Client: The target is the biotin carboxyl carrier protein subunit of bacterial acetyl-CoA carboxylase: MQEVKATMAGSVWKITVKPGEVVEEDQDIVILESMKMEIPIGAEDDGTVKEIKVAEGDFVNEGDVIAIIE

My starting antibody Fv, numbered sequentially along its heavy (H:) and light (L:) chains, is: VH: EVQLQQSGADLVKPGASVKLSCTASGFTISKSFIHWVKQRPEQGLEWIGRIKVSTGKIKYDPKFQGKATITTDTSSNTAYLQLSSLTSEDTAVYYCASKYYIDGKKIVYWGQGTSVTVSS VL: DIQMTQSPASLSASVGETVTITCRASGNVKLYFAWYQQKQGKSPQLLVYSASNLADGVPSRFSGSGSGTQYSLKINSLQPEDFGSYYCQHYLNNLVTFGGGTKLEIK

Modelled complex:
């Protein structure tokens, strides 16, 4: 099981996967916006998306869990 | 219209190096994986390696470690494959392919291929 | 390294027939599996990814199936534009390997 975490604070600009999807290592899960920069947050390993814990427009802090991959 | 335009055919001498280019139009490569694939005459497809453009993380097939170097230039929307110490076994068509995901759908665009001929 | 054994190497069929191409992986590739089509003189094109998901624009007469080490591509009601070469591919663990290919020729 893998927790996908925000690498910095920002707004969730785009969620690029859905629960049940098979994802590969480095595939983007969420794109954050921070200080007018797009910050992609990717999977660390192959897996299947179990849960998305955020919605587009949400604010997240560094270390917040965005998604669960198993 | 989405395109990957690859550089023109090359005739090169053994021992030289060549740098192939792959320029995207209609999309930016910054969100893509860029893959390189070799196809020798009358042979199948061989994967060389890929780069995740946004992070710069690169993976190579072990057979191409030391032979191939993948780079990108996001300002020109271009990926490169450099092949070193060329031999007759490097004679092939080389393809670039851009892989990315939209709403969970896998999308892959291919360039038209670049023919490299290594002659003595 | 996971090796891919694709069969048959060549196949002749008539328009309207149904054909199946198979691929065996030497280890479990966990649905990280795709099929590509390459028509003569053209670049490869993605048909199927994640074992069974059809790529955009691919006709529904194509279908992929399988799990573990065994995967198949089925083409129902062959059309003239379906003749060419087909390649299986795994992409598990950020490594990519293609099968040896299948030439599908019109009978």
């Amino acid at each position: 099981m893998q927790e996908v975490k925000a690498t910095m604070a920002g707004s969730v600009w785009k969620i690029t996967v859905k629960p049940g999807e098979v994802v590969e290592e480095d595939q983007d899960i969420v794109i954050l916006e921070s200080m007018k920069m797009e910050i992609p947050i990717g999977a660390e390993d192959d897996g299947t998306v179990k849960e998305i814990k955020v919605a587009e427009g949400d604010f997240v802090n560094e270390g917040d869990v965005i998604a669960i991959i198993e | 219209e989405v395109q990957l335009q690859q550089s023109g055919a090359d005739l090169v001498k053994p021992g030289a190096s060549v740098k192939l280019s792959c320029t995207a139009s209609g999309f930016t490569i910054s969100k893509s994986f860029i893959h390189w694939v070799k196809q020798r005459p009358e042979q199948g497809l061989e994967w060389i390696g890929r780069i995740k453009v946004s992070t710069g993380k690169i993976k190579y097939d072990p057979k191409f470690q030391g032979k191939a170097t993948i780079t990108t230039d996001t300002s020109s929307n271009t990926a490169y494959l450099q092949l070193s110490s060329l031999t007759s076994e490097d004679t092939a068509v080389y393809y670039c392919a851009s892989k990315y995901y939209i709403d969970g759908k896998k999308i892959v665009y291919w360039g038209q291929g670049t023919s490299v001929t290594v002659s003595s | 390294d996971i090796q891919m054994t694709q069969s048959p190497a060549s196949l002749s069929a008539s328009v309207g027939e149904t054909v199946t191409i198979t691929c065996r992986a030497s280890g479990n590739v966990k649905l990280y599996f795709a099929w590509y089509q390459q028509k003569q003189g053209k670049s490869p094109q993605l048909l199927v990814y994640s074992a069974s998901n059809l790529a955009d624009g691919v006709p529904s007469r194509f279908s992929g199936s399988g799990s573990g080490t065994q995967y198949s591509l089925k083409i129902n009601s062959l059309q003239p534009e379906d003749f060419g070469s087909y390649y299986c591919q795994h992409y598990l663990n950020n490594l990519v390997t293609f099968g040896g290919g299948t030439k599908l020729e019109i009978k």

Consultant: All structures and binding outcomes here are computed predictions, not laboratory measurements.

Client: What does H:Y101H/L:Y32H do?

Consultant: H:Tyr101 hydrogen-bonds to target Glu24 and lies against it and Gln27. L:Tyr32 covers target Val22, Val23, Glu24 and Asp46, bonding to the backbone of Val23 and Gly47. The modelled interaction gets weaker. H:His101 loses Glu24 and L:His32 loses Gly47, perhaps because the smaller rings reach less far.

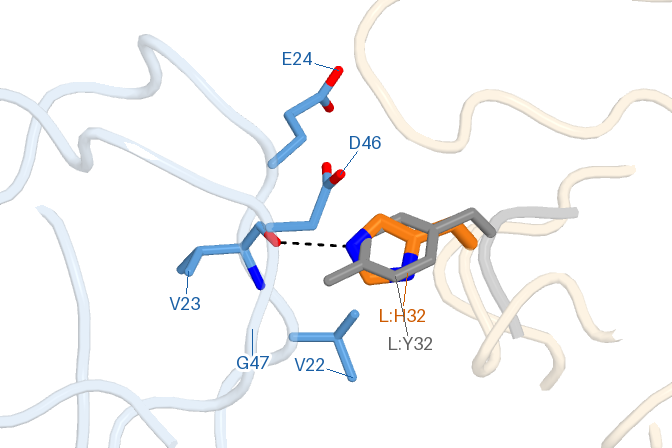
L:Y32H beside target Val22, Val23, Glu24, Asp46 and Gly47, with the old side chain gray, the new orange and the target blue. Here and below, any dashes link polar atoms that lie close in one sampled model; the discussion ignores those that don't recur across predictions.

Client: And H:Y101N/L:Y32D, at the same tyrosines?

Consultant: The modelled interaction gets much weaker, with no reliable pose. Both rings are gone, and target Glu24 and Asp46 may repel the aspartate.

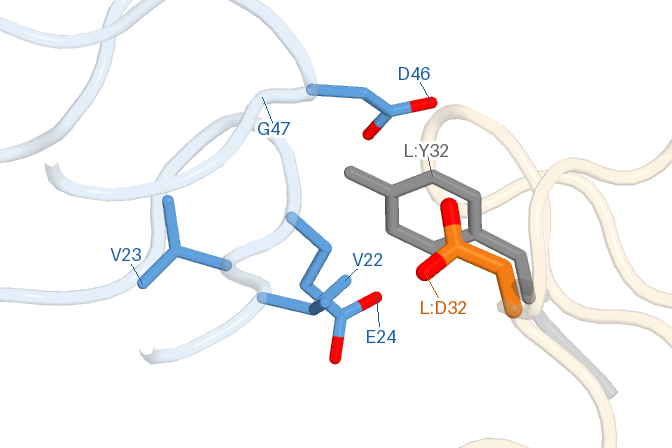
L:Y32D overlaid on the earlier pose, near target Val22, Glu24 and Asp46.

Client: What about H:Y101H alone?

Consultant: This tests the ring against target Glu24 and Gln27 separately. The modelled interaction weakens. Histidine hydrogen-bonds to Gln27 but leaves Glu24, suggesting that covering Glu24 matters.

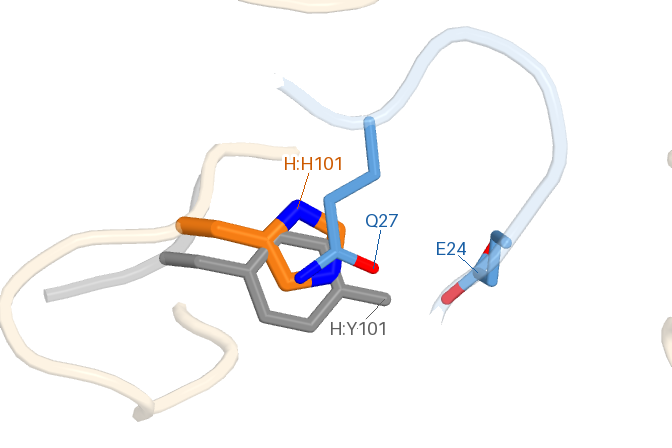
H:Y101H with target Glu24 and Gln27.

Client: How does H:K99G/L:S50G fare?

Consultant: H:Lys99 forms a salt bridge with target Glu24, while L:Ser50 grazes Val22. The modelled interaction is weaker and the pose uncertain. The glycines may loosen the loops, but neither can be blamed individually.

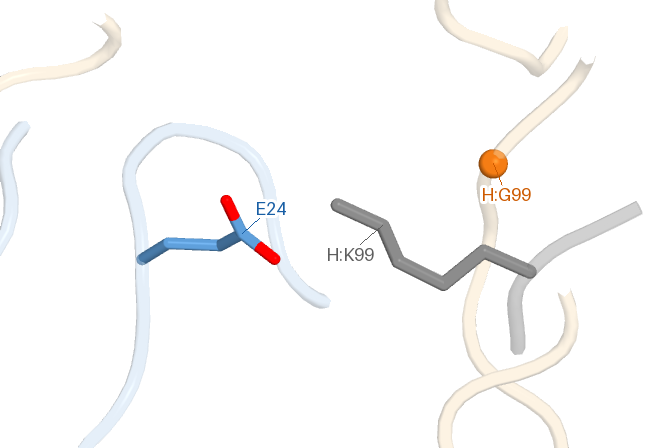
H:K99G with target Glu24.

Client: What happens with H:G104P?

Consultant: H:Gly104, in the third heavy-chain loop, only brushes target Thr16 and Glu21. The modelled interaction weakens sharply, leaving no dependable pose. Such faint contacts don't explain that; the loop may need a backbone shape that glycine allows.

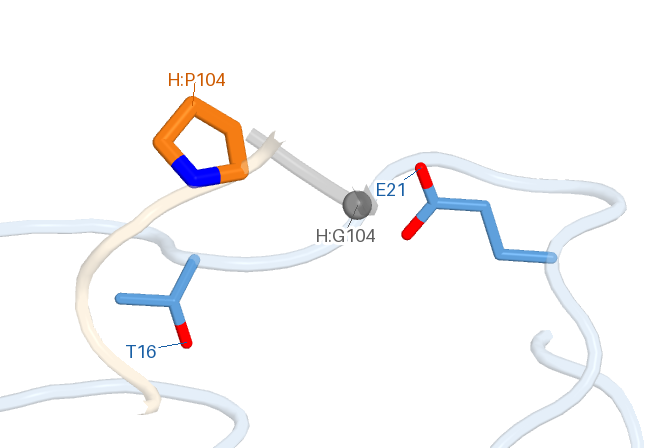
H:G104P overlaid on the earlier pose, near target Thr16 and Glu21.

Client: And H:G104D/L:Y91R?

Consultant: This replaces that glycine and L:Tyr91, which skims target Glu24. The modelled interaction is far weaker, and the placement unreliable. Arginine might seem suited to an acidic neighbour, but losing the glycine could mask any benefit.

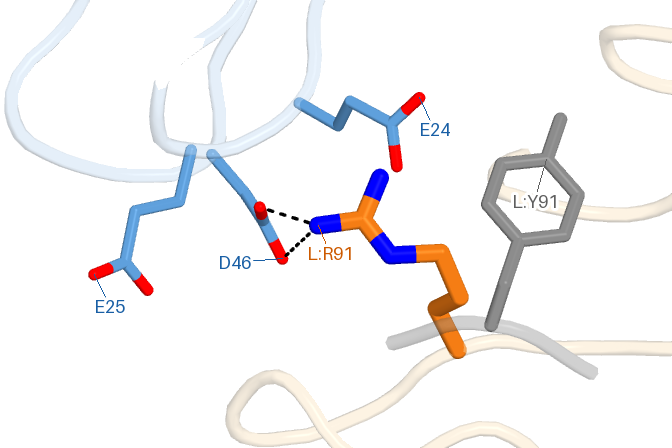
L:Y91R with target Glu24, Glu25 and Asp46.

Client: What comes of H:K31R/L:F33L?

Consultant: H:Lys31 pairs with target Glu38; L:Phe33 has no lasting target contact. The modelled interaction gets stronger, making this the running best. H:Arg31 keeps the salt bridge and adds packing against target Trp13 and Ile31, plausibly through its broad, flat tip. L:Leu33 stays off the target, though it could help indirectly.

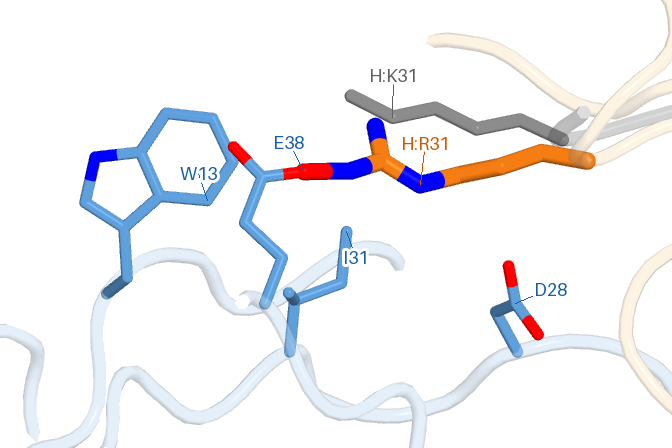
H:K31R with target Trp13, Asp28, Ile31 and Glu38.

Client: From there, what about H:F33Y/H:R50P?

Consultant: H:Phe33 rests on target Glu24, Asp26 and Gln27, and H:Arg50 forms a salt bridge with Asp26. The modelled interaction gets weaker. H:Tyr33 hydrogen-bonds to Asp26, but proline makes no steady contact, the pose shifts, and H:Arg31 loses Ile31 and Glu38. Proline may distort the strand beneath the loop.

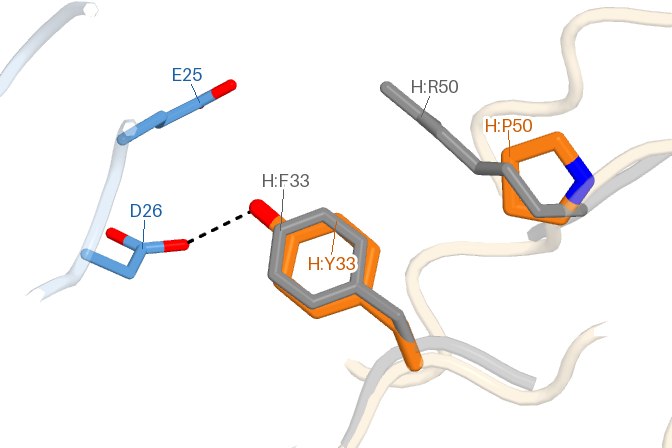
H:F33Y/H:R50P near target Glu25 and Asp26, with the old binder overlaid on the new pose.

Client: How about H:R31K/L:Y32W?

Consultant: This replaces the arginine at target Trp13, Ile31 and Glu38, and the tyrosine bonded to the target backbone. A much weaker modelled interaction results, without a trustworthy pose. The starting design tolerated lysine, so suspicion falls on tryptophan, which is bulkier and lacks the hydroxyl.

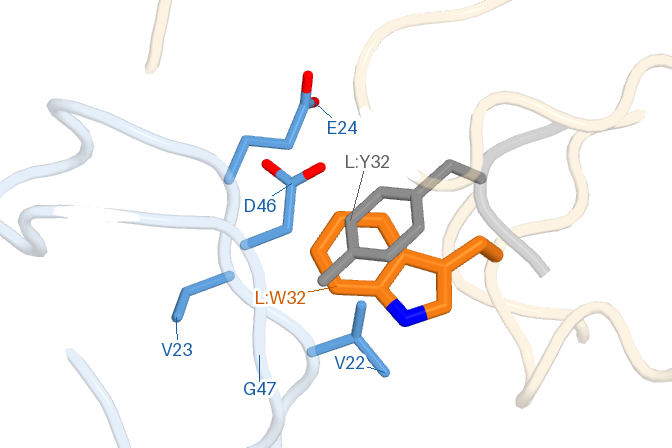
L:Y32W with target Val22, Val23, Glu24, Asp46 and Gly47.

Client: What does L:Y91F/L:N93E do?

Consultant: L:Tyr91 now leans on target Glu24, and the backbone of L:Asn93 bonds to Asp46. The modelled interaction weakens greatly, and no pose is convincing. Glutamate near Asp46 may be repelled, though the lost hydroxyl could also matter.

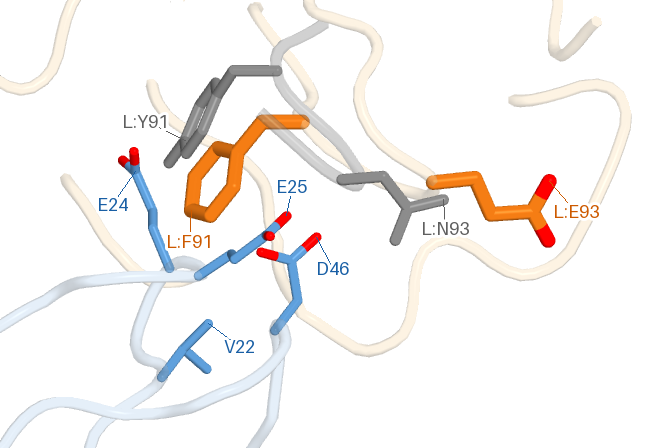
L:Y91F/L:N93E with target Val22, Glu24, Glu25 and Asp46.

Client: And L:N94G?

Consultant: L:Asn94 hydrogen-bonds to target Glu24 and the backbone of Glu25, and packs against Glu25. The modelled interaction strengthens, so this becomes the running best. Glycine hardly reaches Glu25, so contacts don't explain the gain; it may relieve loop strain.

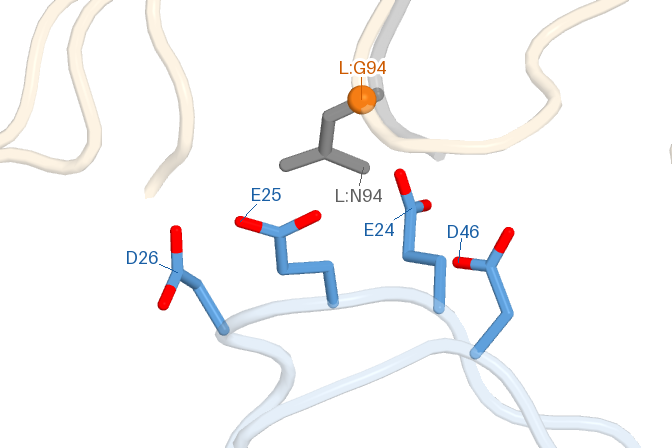
L:N94G with target Glu24, Glu25, Asp26 and Asp46.

Client: What happens with H:K99T/L:S50Y?

Consultant: H:Lys99 still pairs with target Glu24, and L:Ser50 barely meets Val22. The modelled interaction gets stronger, and both edits join the running best. L:Tyr50 settles against Val22, while H:Thr99 has no steady contact and H:Lys106 takes over the Glu24 salt bridge. Hydrophobic cover gained with the charge pairing preserved may explain it.

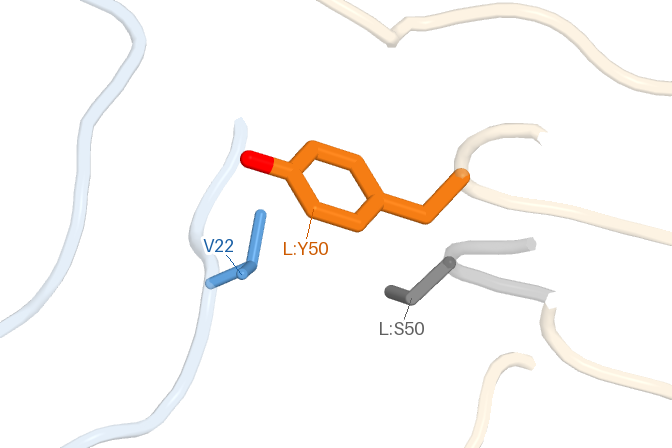
L:S50Y with target Val22.

Client: How does H:G104S/L:N93A fare?

Consultant: H:Gly104 grazes target Glu21, and L:Asn93 bonds through its backbone to Asp46. The modelled interaction becomes far weaker. The binder sits differently, with H:Ser104 brushing target Pro40 and L:Ala93 against Gln27. The loop may again need its glycine, though this round doesn't separate the edits.

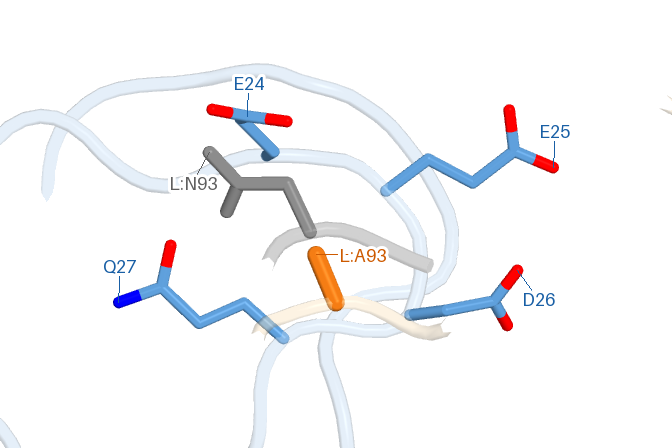
L:N93A near target Glu24, Glu25, Asp26 and Gln27, with the old binder overlaid on the new pose.

Client: What about H:Y101F/L:N93S?

Consultant: These replace the tyrosine bonded to target Glu24 and the asparagine at Asp46. The modelled interaction is about unchanged, and the running best stays. H:Phe101 still covers Glu24 and Gln27, and L:Ser93 keeps the backbone bond. The ring seems to matter more than its hydroxyl.

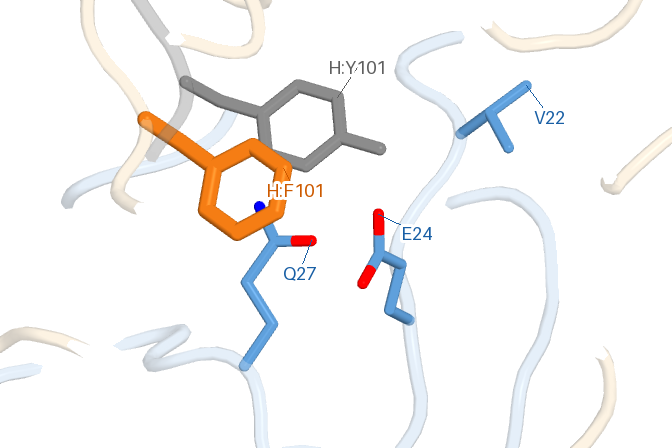
H:Y101F with target Val22, Glu24 and Gln27.

Client: And H:T55F/L:Y91K?

Consultant: H:Thr55 skims target Pro40, and L:Tyr91 rests on Glu24. The modelled interaction comes out weaker. H:Phe55 spreads over target Asp26, Pro40, Ile41 and Gly42, and L:Lys91 pairs with Glu24 and Asp46, but H:Lys106 loses its Glu24 bridge. The lysines may compete, and burying charge can cost more than it returns.

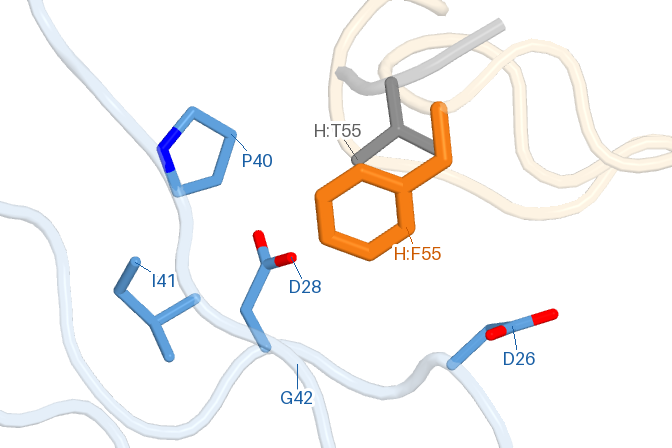
H:T55F with target Asp26, Asp28, Pro40, Ile41 and Gly42.

Client: What comes of H:R50K/H:Y101F?

Consultant: H:Arg50 pairs with target Asp26, and H:Tyr101 bonds to Glu24. The modelled interaction holds roughly level, so neither edit is kept. H:Lys50 only grazes target Glu25, but H:Lys57 gains a bridge to it, perhaps compensating. H:Phe101 again preserves the packing.

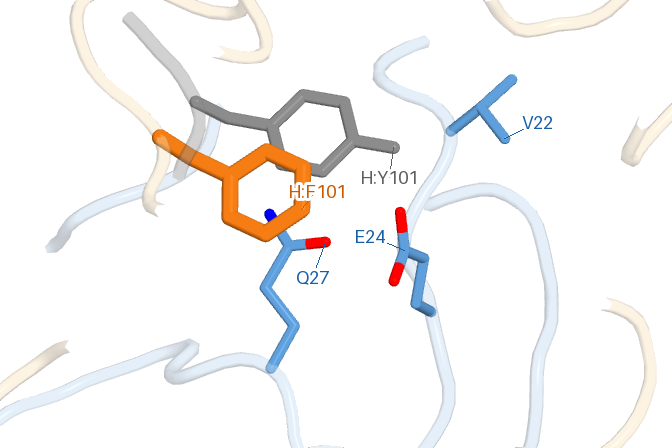
H:Y101F, from the variant with H:R50K, beside target Val22, Glu24 and Gln27.

Client: What does H:F33T/H:Y101T do?

Consultant: H:Phe33 lies on target Asp26 and Gln27, and H:Tyr101 on Glu24 and Gln27. The modelled interaction gets much weaker. H:Thr33 loses steady contact and H:Thr101 keeps only Gln27, probably because threonine is too small to replace these rings.

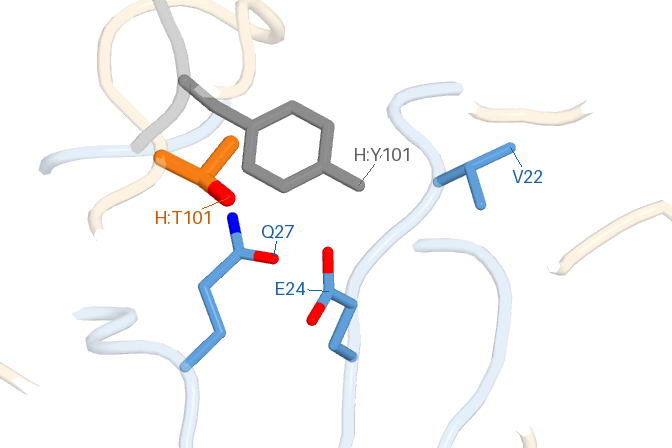
H:Y101T with target Val22, Glu24 and Gln27.

Client: Which design is best overall?

Consultant: The one carrying H:K31R/H:K99T/L:F33L/L:N94G/L:S50Y. Its modelled interaction is much stronger than the starting design's, with a confidently predicted interface. Its sequence is: VH: EVQLQQSGADLVKPGASVKLSCTASGFTISRSFIHWVKQRPEQGLEWIGRIKVSTGKIKYDPKFQGKATITTDTSSNTAYLQLSSLTSEDTAVYYCASTYYIDGKKIVYWGQGTSVTVSS VL: DIQMTQSPASLSASVGETVTITCRASGNVKLYLAWYQQKQGKSPQLLVYYASNLADGVPSRFSGSGSGTQYSLKINSLQPEDFGSYYCQHYLNGLVTFGGGTKLEIK

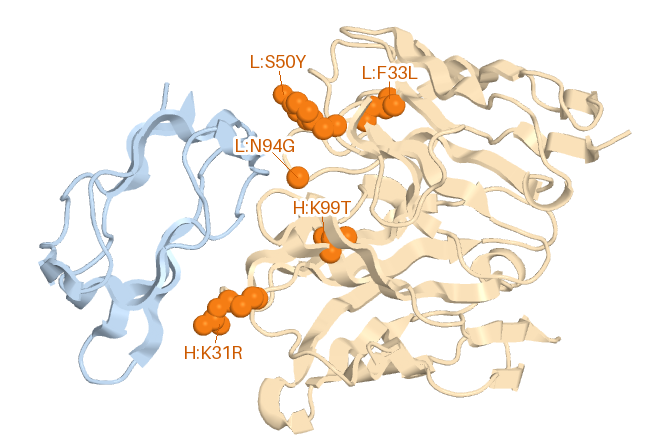
The final complex, with the target pale blue, the binder pale orange and side chains that differ from the start as orange spheres.

Client: So what does this target want from a binder?

Consultant: The predictions favor positive side chains around its acidic surface: H:Lys106 at target Glu24, H:Lys59 at Glu25, H:Arg50 and H:Lys57 at Asp26, H:Lys52 at Asp28, and H:Arg31 at Glu38, also covering Ile31. Lysine at H:50 appears tolerable.

They also favor large aromatic rings: H:Phe33 over target Asp26 and Gln27, tyrosine or phenylalanine at H:101 over Glu24 and Gln27, L:Tyr91 on Glu24, L:Tyr50 on Val22, and L:Tyr32 bonded to the backbone of Val23 and Gly47. Glycine suits H:104 and L:94, and asparagine or serine at L:93 preserves the backbone bond to target Asp46.

They argue against histidine at H:101 and proline at H:104. Less certainly, since these came in pairs, they disfavor shrinking the other rings, tryptophan at L:32, proline at H:50, acids near target Asp46 and extra positive charge at L:91.